# Fitting a nanobody to a bacterial Hsp20 protein

A protein surface built largely from β-strands poses a mixed chemical problem. Its hydrophobic side chains offer something to bury, but they lie among polar side chains and backbone groups that need new hydrogen-bond partners once water is displaced. Here that surface belongs to an Hsp20/alpha crystallin family protein from Bacillaceae, and the binder is a nanobody (VHH). All structures and outcomes below are model predictions, plausible but untested by experiment.

Target sequence: MSFQKIYGDNSTTNHEHITQQKNPGEIRTPRIDVFESDSNYYLRMSLPGVRSNNLHVQFIKDELLEIKGHVAPEPPETINHLVTQEIFEGPFYRLIRFPVKVVTESIQFDYDGGIIEIYIDKSMDVGEE

Starting nanobody: QVQLVESGGGSVQPGESLRLSCQASGRTSIIKSMAWYRQAPGKQRELVARISRSGVTLYGDSAWGRFTISRDNTRNTVYLQMTSLNVEDTAVYYCNGQVPVPGDPSKAYEYWGRGTQVTVSS

Structure prediction before any mutation:
């Protein structure tokens, strides 16, 4: 309810008011929480219903964490009449840049219960020489 | 205690494929995830791929599209299938396993194998 607008200030109002749903080809952005300590980040991402072969995680240039895939329902063949559909299906994509540079080789992650959990250390090094 | 042993390294020509294996032994049930890292001469060790207990994979920048990590839980073995190899893939490849630190989920004990050499040369 006090859910802050994800992006932007009041300037985002016009088009997003119109969006009702389910545009064919819409790519959804999975929701995340990011927690921080002095030395690391802890990230949770909600991805219920995704299968491991439809979930792809990659670092890009040792800087960005890319998470993508798709969710597809697989109801039994004998249950083929849709009555209500509120659970997301279709492609998802999220690109994450941590506020402070991270040590990509320190990453820990697991997916269980519909949640990706990620721990990753902050880099203390400014080194560019 | 966890022990990791790599195998499958060797010399190949550009464009060829190679499959690395890493067999875990000891208290393998506490391993949270397993991974492949590599270190080329003069470079820092970098993450190639990691696979979680549930089978979800994560790839480092250099491996995307060419390498595949997979797991055989009945043999406690993790594989790295490498295709379209080029000379920049020449490195020592290390198997890694992460074990949770009790009481601190932000940390893990890291276990490393001795490494296996992959050389790509024409």
């Amino acid at each position: 309810m006090s859910f802050q607008k994800i992006y932007g200030d009041n300037s985002t109002t016009n088009h997003e008011h119109i969006t009702q749903q389910k545009n064919p080809g819409e790519i959804r952005t999975p929701r995340i929480d990011v927690f921080e300590s002095d030395s690391n980040y802890y990230l949770r991402m909600s991805l219920p219903g995704v299968r491991s072969n439809n979930l792809h995680v990659q670092f890009i240039k040792d800087e960005l964490l890319e998470i993508k895939g798709h969710v597809a329902p697989e109801p039994p063949e004998t249950i083929n009449h849709l009555v209500t559909q509120e659970i997301f299906e279709g492609p998802f994509y999220r690109l994450i840049r941590f506020p402070v540079k991270v040590v990509t080789e320190s990453i820990q992650f697991d997916y269980d219960g519909g949640i990706i959990e990620i721990y990753i250390d902050k880099s203390m090094d400014v080194g560019e020489e | 205690q966890v022990q990791l042993v790599e195998s499958g390294g060797g010399s190949v020509q550009p464009g060829e494929s190679l499959r690395l294996s890493c067999q875990a032994s000891g208290r393998t049930s506490i391993i949270k995830s397993m991974a492949w890292y590599r270190q080329a001469p003069g470079k820092q060790r970098e993450l190639v791929a990691r696979i979680s207990r549930s089978g979800v994979t994560l790839y480092g920048d250099s491996a995307w599209g060419r390498f595949t990590i997979s797991r055989d839980n009945t043999r406690n073995t993790v594989y790295l299938q490498m295709t379209s190899l080029n000379v920049e893939d020449t490195a020592v490849y290390y198997c890694n396993g992460q074990v949770p630190v009790p009481g601190d989920p932000s940390k893990a004990y890291e276990y490393w194998g001795r490494g296996t050499q992959v050389t790509v040369s024409s």

Residues are numbered sequentially along each chain, without an antibody numbering scheme. Each mutant is made from, and compared with, the best design so far.

## 1. S52H

What happens when histidine replaces the binder's Ser52, in CDR2?

Result: S52H is strongly disfavored by the calculation and is discarded. The serine rests against target Phe109 and Asp110, whereas the mutant cannot be placed reliably on the target. An imidazole ring probably needs more room than this spot allows.

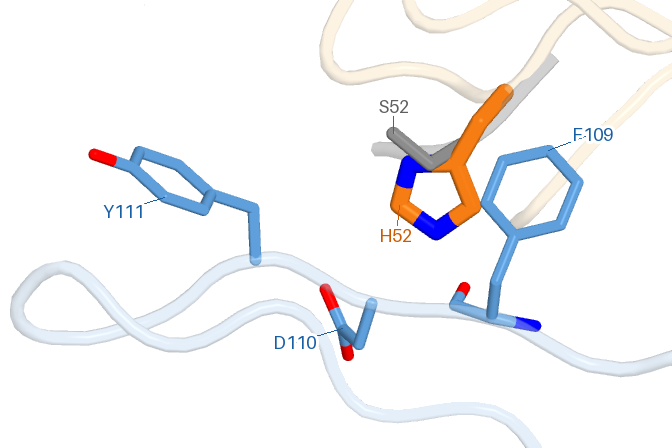
S52H beside target Phe109, Asp110 and Tyr111, with the old side chain gray, the new one orange and target residues blue. In every panel, a dashed line is a polar contact in that particular model; some don't hold up in repeat predictions, and the text doesn't count them.

## 2. Q98M

How does the binder respond to methionine in place of Gln98, in CDR3?

Result: Q98M is predicted to be neutral and is not kept. Glutamine hydrogen-bonds to the backbone of target Ile107 and lies against target Gln108. Methionine gives up that bond but touches target Ser106 and Gln108. Meanwhile, the backbone of binder Ser54 gains hydrogen bonds to target Ser52 and Asp110, and binder Thr57 pairs with the backbone of target Val57. These gains may offset the loss.

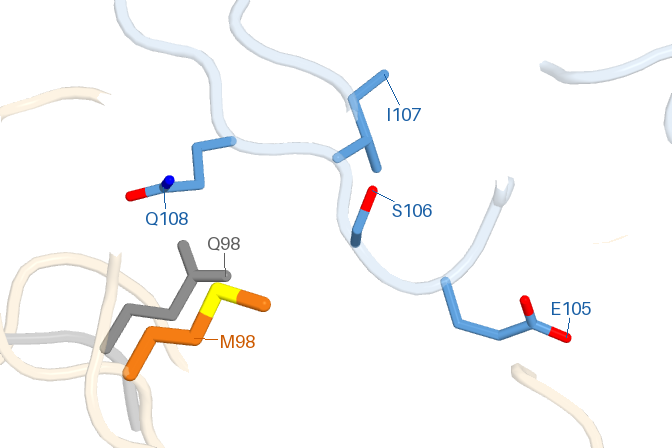
Q98M with target Glu105, Ser106, Ile107 and Gln108.

## 3. S106D

What does an aspartate do at the binder's Ser106, in CDR3?

Result: Predicted affinity falls with S106D, so serine stays. Both residues hydrogen-bond to target Asn40, reach target Gln108 through their backbone and sit against target Tyr119. Elsewhere, binder Trp64 gains a hydrogen bond to target Gln58, but binder Arg50 and Ser52 lose contact with target Phe109 and Asp110, respectively. The unchanged local contacts do not explain the decline, though a larger, charged group may be harder to accommodate.

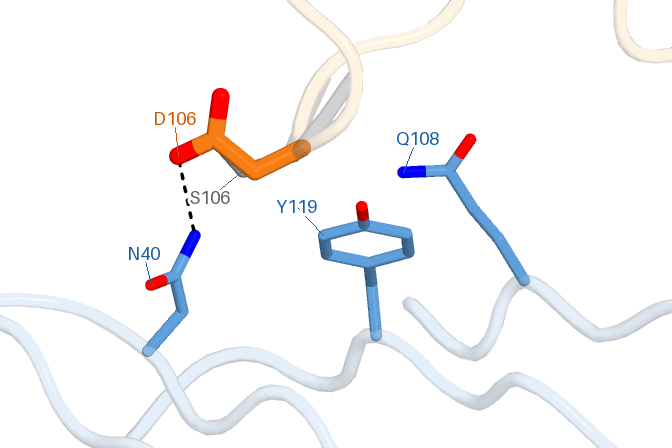
S106D with target Asn40, Gln108 and Tyr119.

## 4. Y59W

What follows from enlarging the binder's Tyr59, at the end of CDR2, to tryptophan?

Result: Y59W leaves predicted affinity about level and is set aside. Position 59 forms backbone-to-backbone hydrogen bonds with target Val57 and Phe59, and tryptophan preserves them while adding contact with target Gln58. The backbone of binder Asp61 also bonds to that glutamine. However, binder Arg50 and Ser52 slip off target Phe109, and Asp61 no longer leans on target Lys61. The exchange appears to balance out.

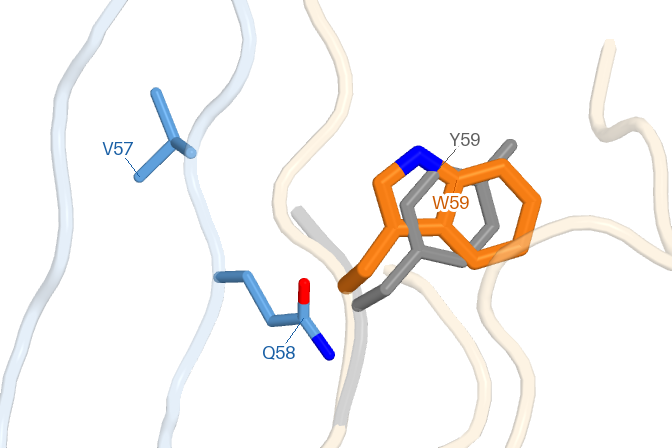
Y59W with target Val57 and Gln58.

## 5. G55T

What is the effect of giving the binder's Gly55, in CDR2, a threonine side chain?

Result: The calculation is essentially indifferent to G55T, and glycine remains. Glycine only grazes target Ser52, while threonine hydrogen-bonds to it. A bond at the interface's margin may be worth little, since water can satisfy the same groups.

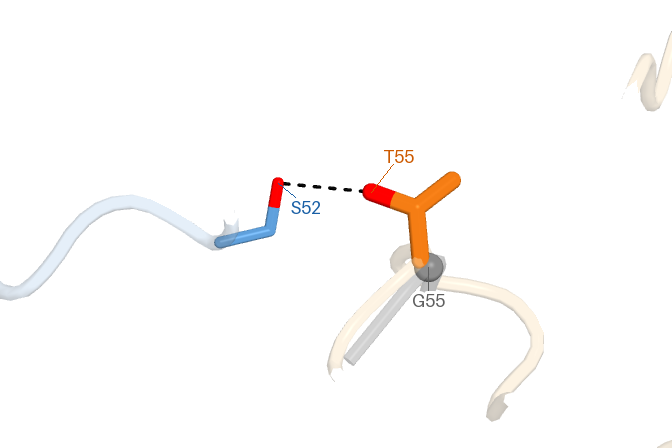
G55T with target Ser52.

## 6. S106M

How does methionine fare at the binder's Ser106?

Result: S106M is predicted to be severely deleterious and is dropped. No dependable binding arrangement emerges. Methionine lacks the hydroxyl that suits target Asn40, and its length may crowd the space beside target Tyr119.

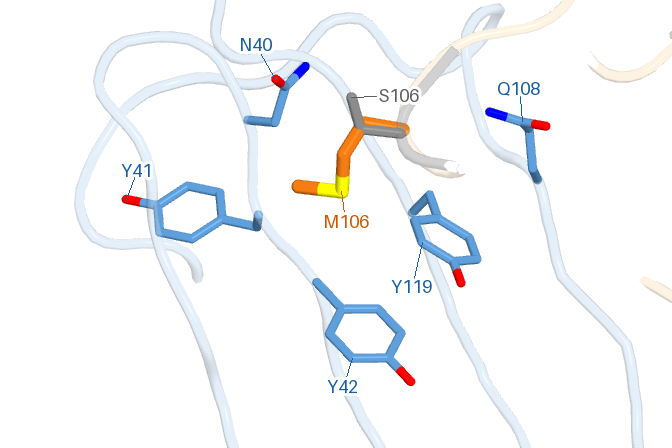
S106M among target Asn40, Tyr41, Tyr42, Gln108 and Tyr119.

## 7. S54M

What about methionine at the binder's Ser54, in CDR2?

Result: S54M is expected neither to help nor to hurt, and it is not carried forward. Serine hydrogen-bonds to the backbone of target Tyr111; methionine merely brushes that residue and target Ser52. Binder Arg50 loses contact with target Phe109, as does binder Ser52 with Phe109 and Asp110. The contacts do not reveal why these losses cost so little.

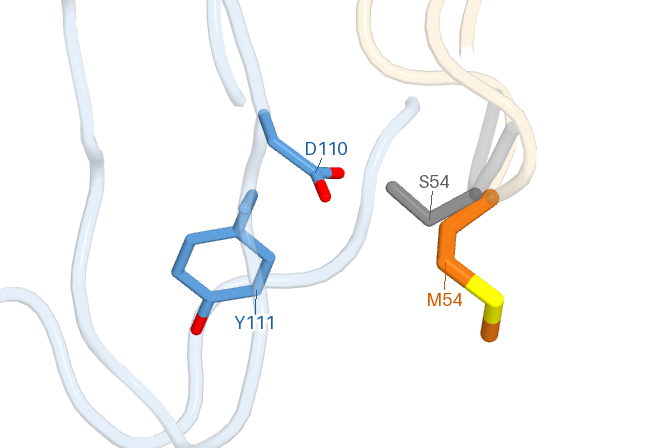
S54M with target Asp110 and Tyr111.

## 8. Y59R

What changes when the binder's Tyr59 becomes arginine?

Result: Predicted affinity holds roughly steady with Y59R, so tyrosine is retained. The backbone pairing with target Val57 and Phe59 survives, and arginine both touches and hydrogen-bonds to target Gln58. Hydrogen bonds disappear between binder Lys32 and target Gln108, and between binder Ser106 and target Asn40. With tyrosine, tryptophan and arginine all faring alike, this position seems to contribute mainly through its backbone.

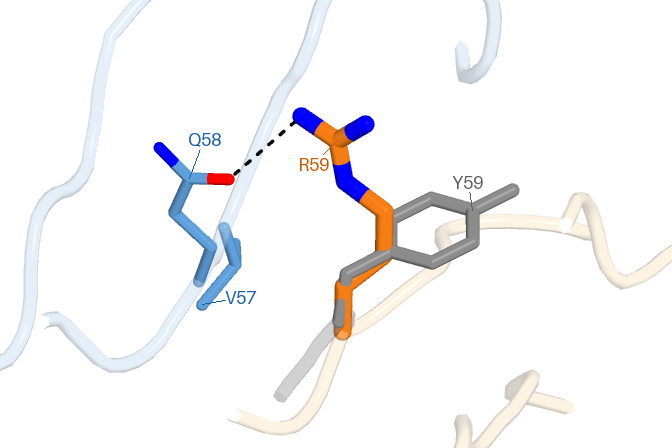
Y59R with target Val57 and Gln58.

## 9. K32L

What happens when leucine replaces the binder's Lys32, in CDR1?

Result: K32L is favored by the calculation and becomes the best design so far. Lysine hydrogen-bonds to target Gln108, which leucine hardly reaches. The backbone of binder Ser54 gains hydrogen bonds to target Ser52 and Asp110, and binder Thr57 pairs with target Val57, while binder Asp61 loses its packing against target Lys61.

Removing a flexible, charged side chain may let CDR2 settle more closely. The same new bonds appear in the neutral Q98M mutant, however, so they do not guarantee an improvement.

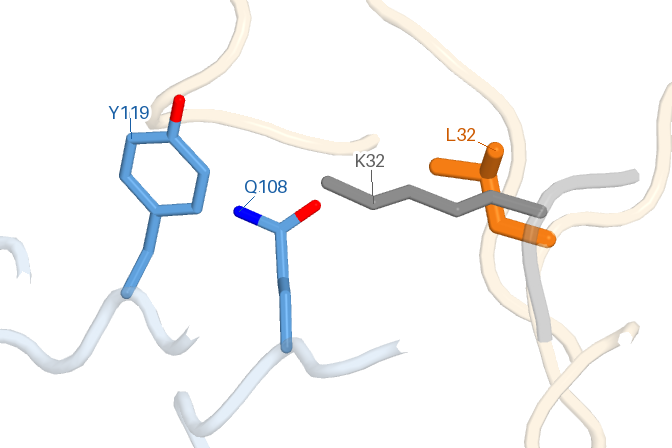
K32L with target Gln108 and Tyr119.

## 10. P105G

With Leu32 in place, what does glycine do at the binder's Pro105, in CDR3?

Result: P105G is expected to hurt, and proline stays. The proline ring lies against target Tyr119, whereas glycine makes only glancing contact with Tyr119 and Gln108. Proline offers aromatic rings a good packing surface and also restrains the backbone, so glycine probably sacrifices both contact and loop rigidity.

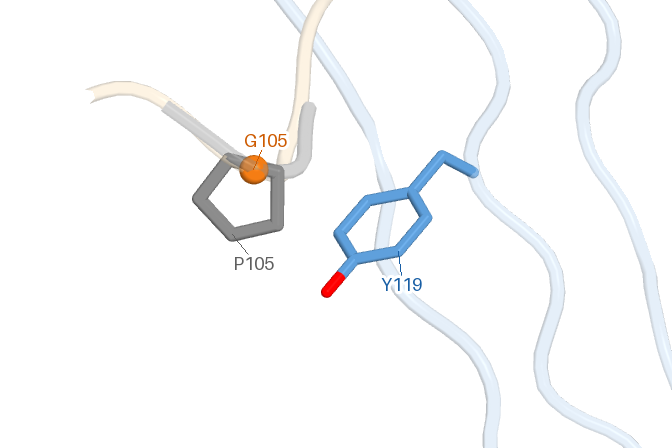
P105G with target Tyr119.

## 11. R50P

How does proline fare at the binder's Arg50, at the start of CDR2?

Result: Predicted affinity falls sharply with R50P, which is rejected. Arginine rests on target Phe109, but the mutant has no trustworthy docked structure. Proline removes the long side chain and a backbone NH, so it may also distort the nanobody's own strand.

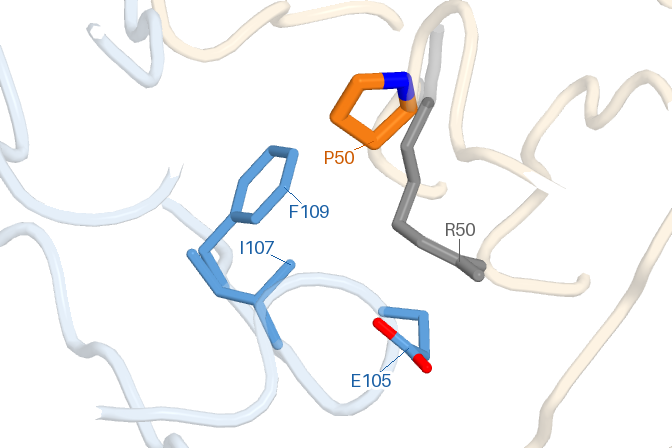
R50P laid onto the earlier design's pose, with target Glu105, Ile107 and Phe109.

## 12. R50L

What if the binder's Arg50 becomes leucine instead?

Result: The calculation strongly disfavors R50L, and arginine remains. Again the model finds no convincing placement. Leucine suits a strand and could in principle pack against target Phe109, so hydrophobicity alone seems insufficient. Arginine's reach or its flat, positive guanidinium group may be what matters.

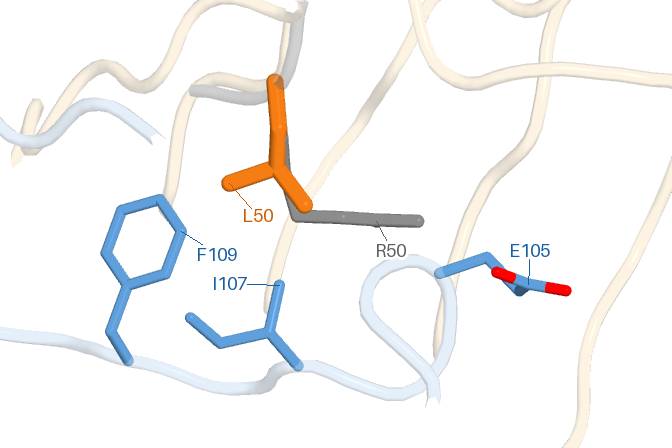
R50L laid onto the earlier design's pose, with target Glu105, Ile107 and Phe109.

## 13. S52Y

What is the effect of tyrosine at the binder's Ser52?

Result: S52Y is expected to hurt badly and is discarded. In the best design so far, this serine touches target Phe109 and Asp110 and also hydrogen-bonds to Asp110. With tyrosine, the position of the binder becomes uncertain. Tyrosine has a hydroxyl too, but holds it much farther out, and as with histidine the ring is probably too bulky.

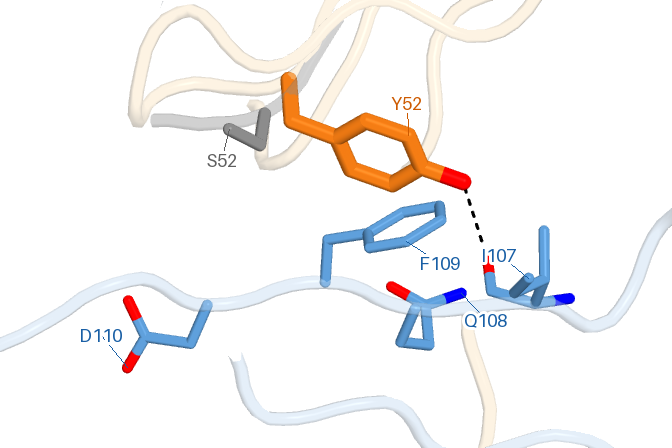
S52Y with target Ile107, Gln108, Phe109 and Asp110.

## 14. R50E

What comes of reversing the charge at the binder's Arg50 with glutamate?

Result: R50E brings a large drop in predicted affinity and is not kept. No reliable complex is found in which to examine the contact with target Phe109. Repulsion from nearby target Glu105 could contribute, but uncharged proline and leucine also fare very poorly. Loss of arginine itself is the simpler explanation.

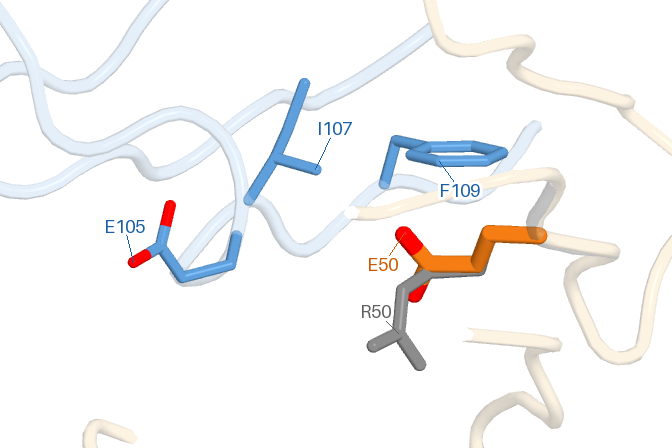
R50E laid onto the earlier design's pose, with target Glu105, Ile107 and Phe109.

## 15. P100A

What happens when alanine replaces the binder's Pro100, in CDR3?

Result: P100A is predicted to be beneficial and joins K32L in the best design so far. Neither residue at position 100 makes lasting contact with the target. Binder Thr57 gains a hydrogen bond to target His56, while binder Tyr37 loses its packing and hydrogen bond with target Glu105, and binder Tyr59 loses its backbone pairing with target Val57. These changes do not clearly explain the gain. Releasing proline's constraint may allow a more suitable CDR3 shape.

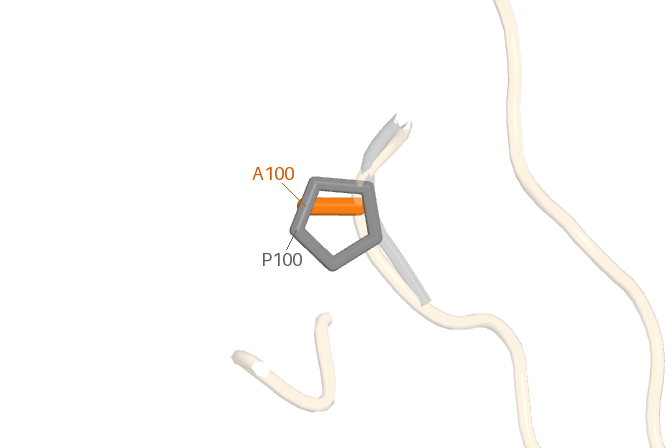
P100A, with no target residue close enough to be drawn.

## 16. S106R

In the K32L/P100A background, how does arginine fare at the binder's Ser106?

Result: Predicted affinity falls steeply with S106R, so serine is retained. Arginine still touches target Tyr119, but the hydrogen bonds to target Asn40 and Gln108 vanish, and binder Pro105 comes away from Tyr119. The long side chain probably displaces the loop. Acidic, hydrophobic and basic replacements are all disfavored, which points to a need for something small and neutral.

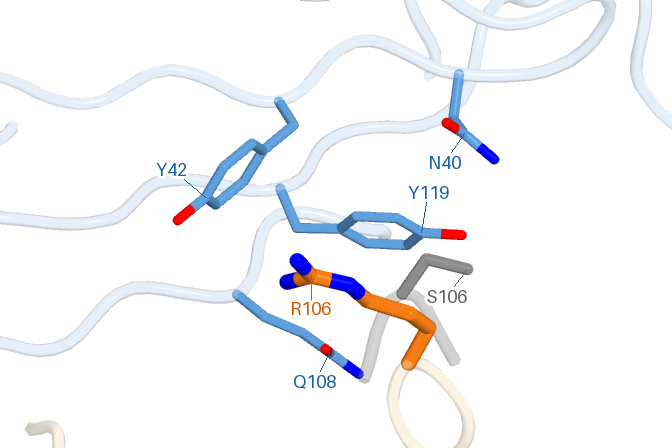
S106R with target Asn40, Tyr42, Gln108 and Tyr119.

## 17. Y109D

What does aspartate do in place of the binder's Tyr109, in CDR3?

Result: Y109D is predicted to be neutral and is left out. Neither side chain engages the target consistently, which probably explains why such a large chemical change matters so little.

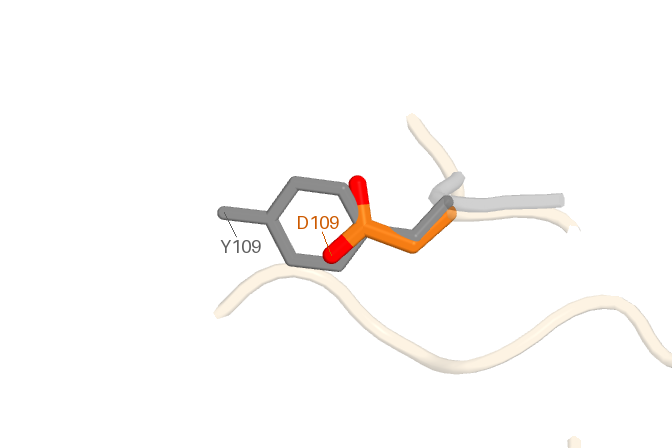
Y109D, with no target residue close enough to be drawn.

## The resulting design

The best design overall is K32L/P100A. The calculation favors it far above the starting nanobody, with moderate confidence in the modelled interface.

Final sequence: QVQLVESGGGSVQPGESLRLSCQASGRTSIILSMAWYRQAPGKQRELVARISRSGVTLYGDSAWGRFTISRDNTRNTVYLQMTSLNVEDTAVYYCNGQVAVPGDPSKAYEYWGRGTQVTVSS

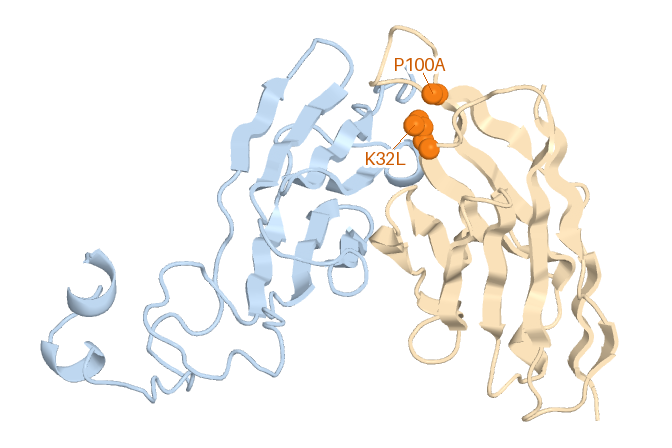
The whole final complex, with the target pale blue, the binder pale orange and the side chains changed by K32L/P100A as orange spheres.

## What this target wants from a binder

The predictions favor a CDR2 that combines hydrophobic packing with backbone pairing. Binder Val56 covers target Ser52, Leu55 and Phe109, while binder Leu58 covers target Val57, Phe59, Ile107 and Phe109. Binder Thr57 pairs with target Val57 and hydrogen-bonds to target His56. These roles rest on the modelled structure alone, since none of these binder residues is mutated.

The clearest preferences are for arginine at binder position 50, against target Phe109, and a small serine at binder position 52, bonded to target Asp110. In CDR3, the calculation favors Pro105 against target Tyr119, followed by Ser106, which bonds to target Asn40 and Gln108. Binder positions 54, 55, 59, 98 and 109 tolerate the replacements tried, without predicted gain.

The predictions argue against rings at binder position 52, larger or charged side chains at 106, glycine at 105 and replacing Arg50. They favor leucine at 32 and alanine at 100, although neither makes substantial contact with the target. Against this surface, the model rewards preserving the close-fitting contacts while adjusting residues that may govern how the loops present them.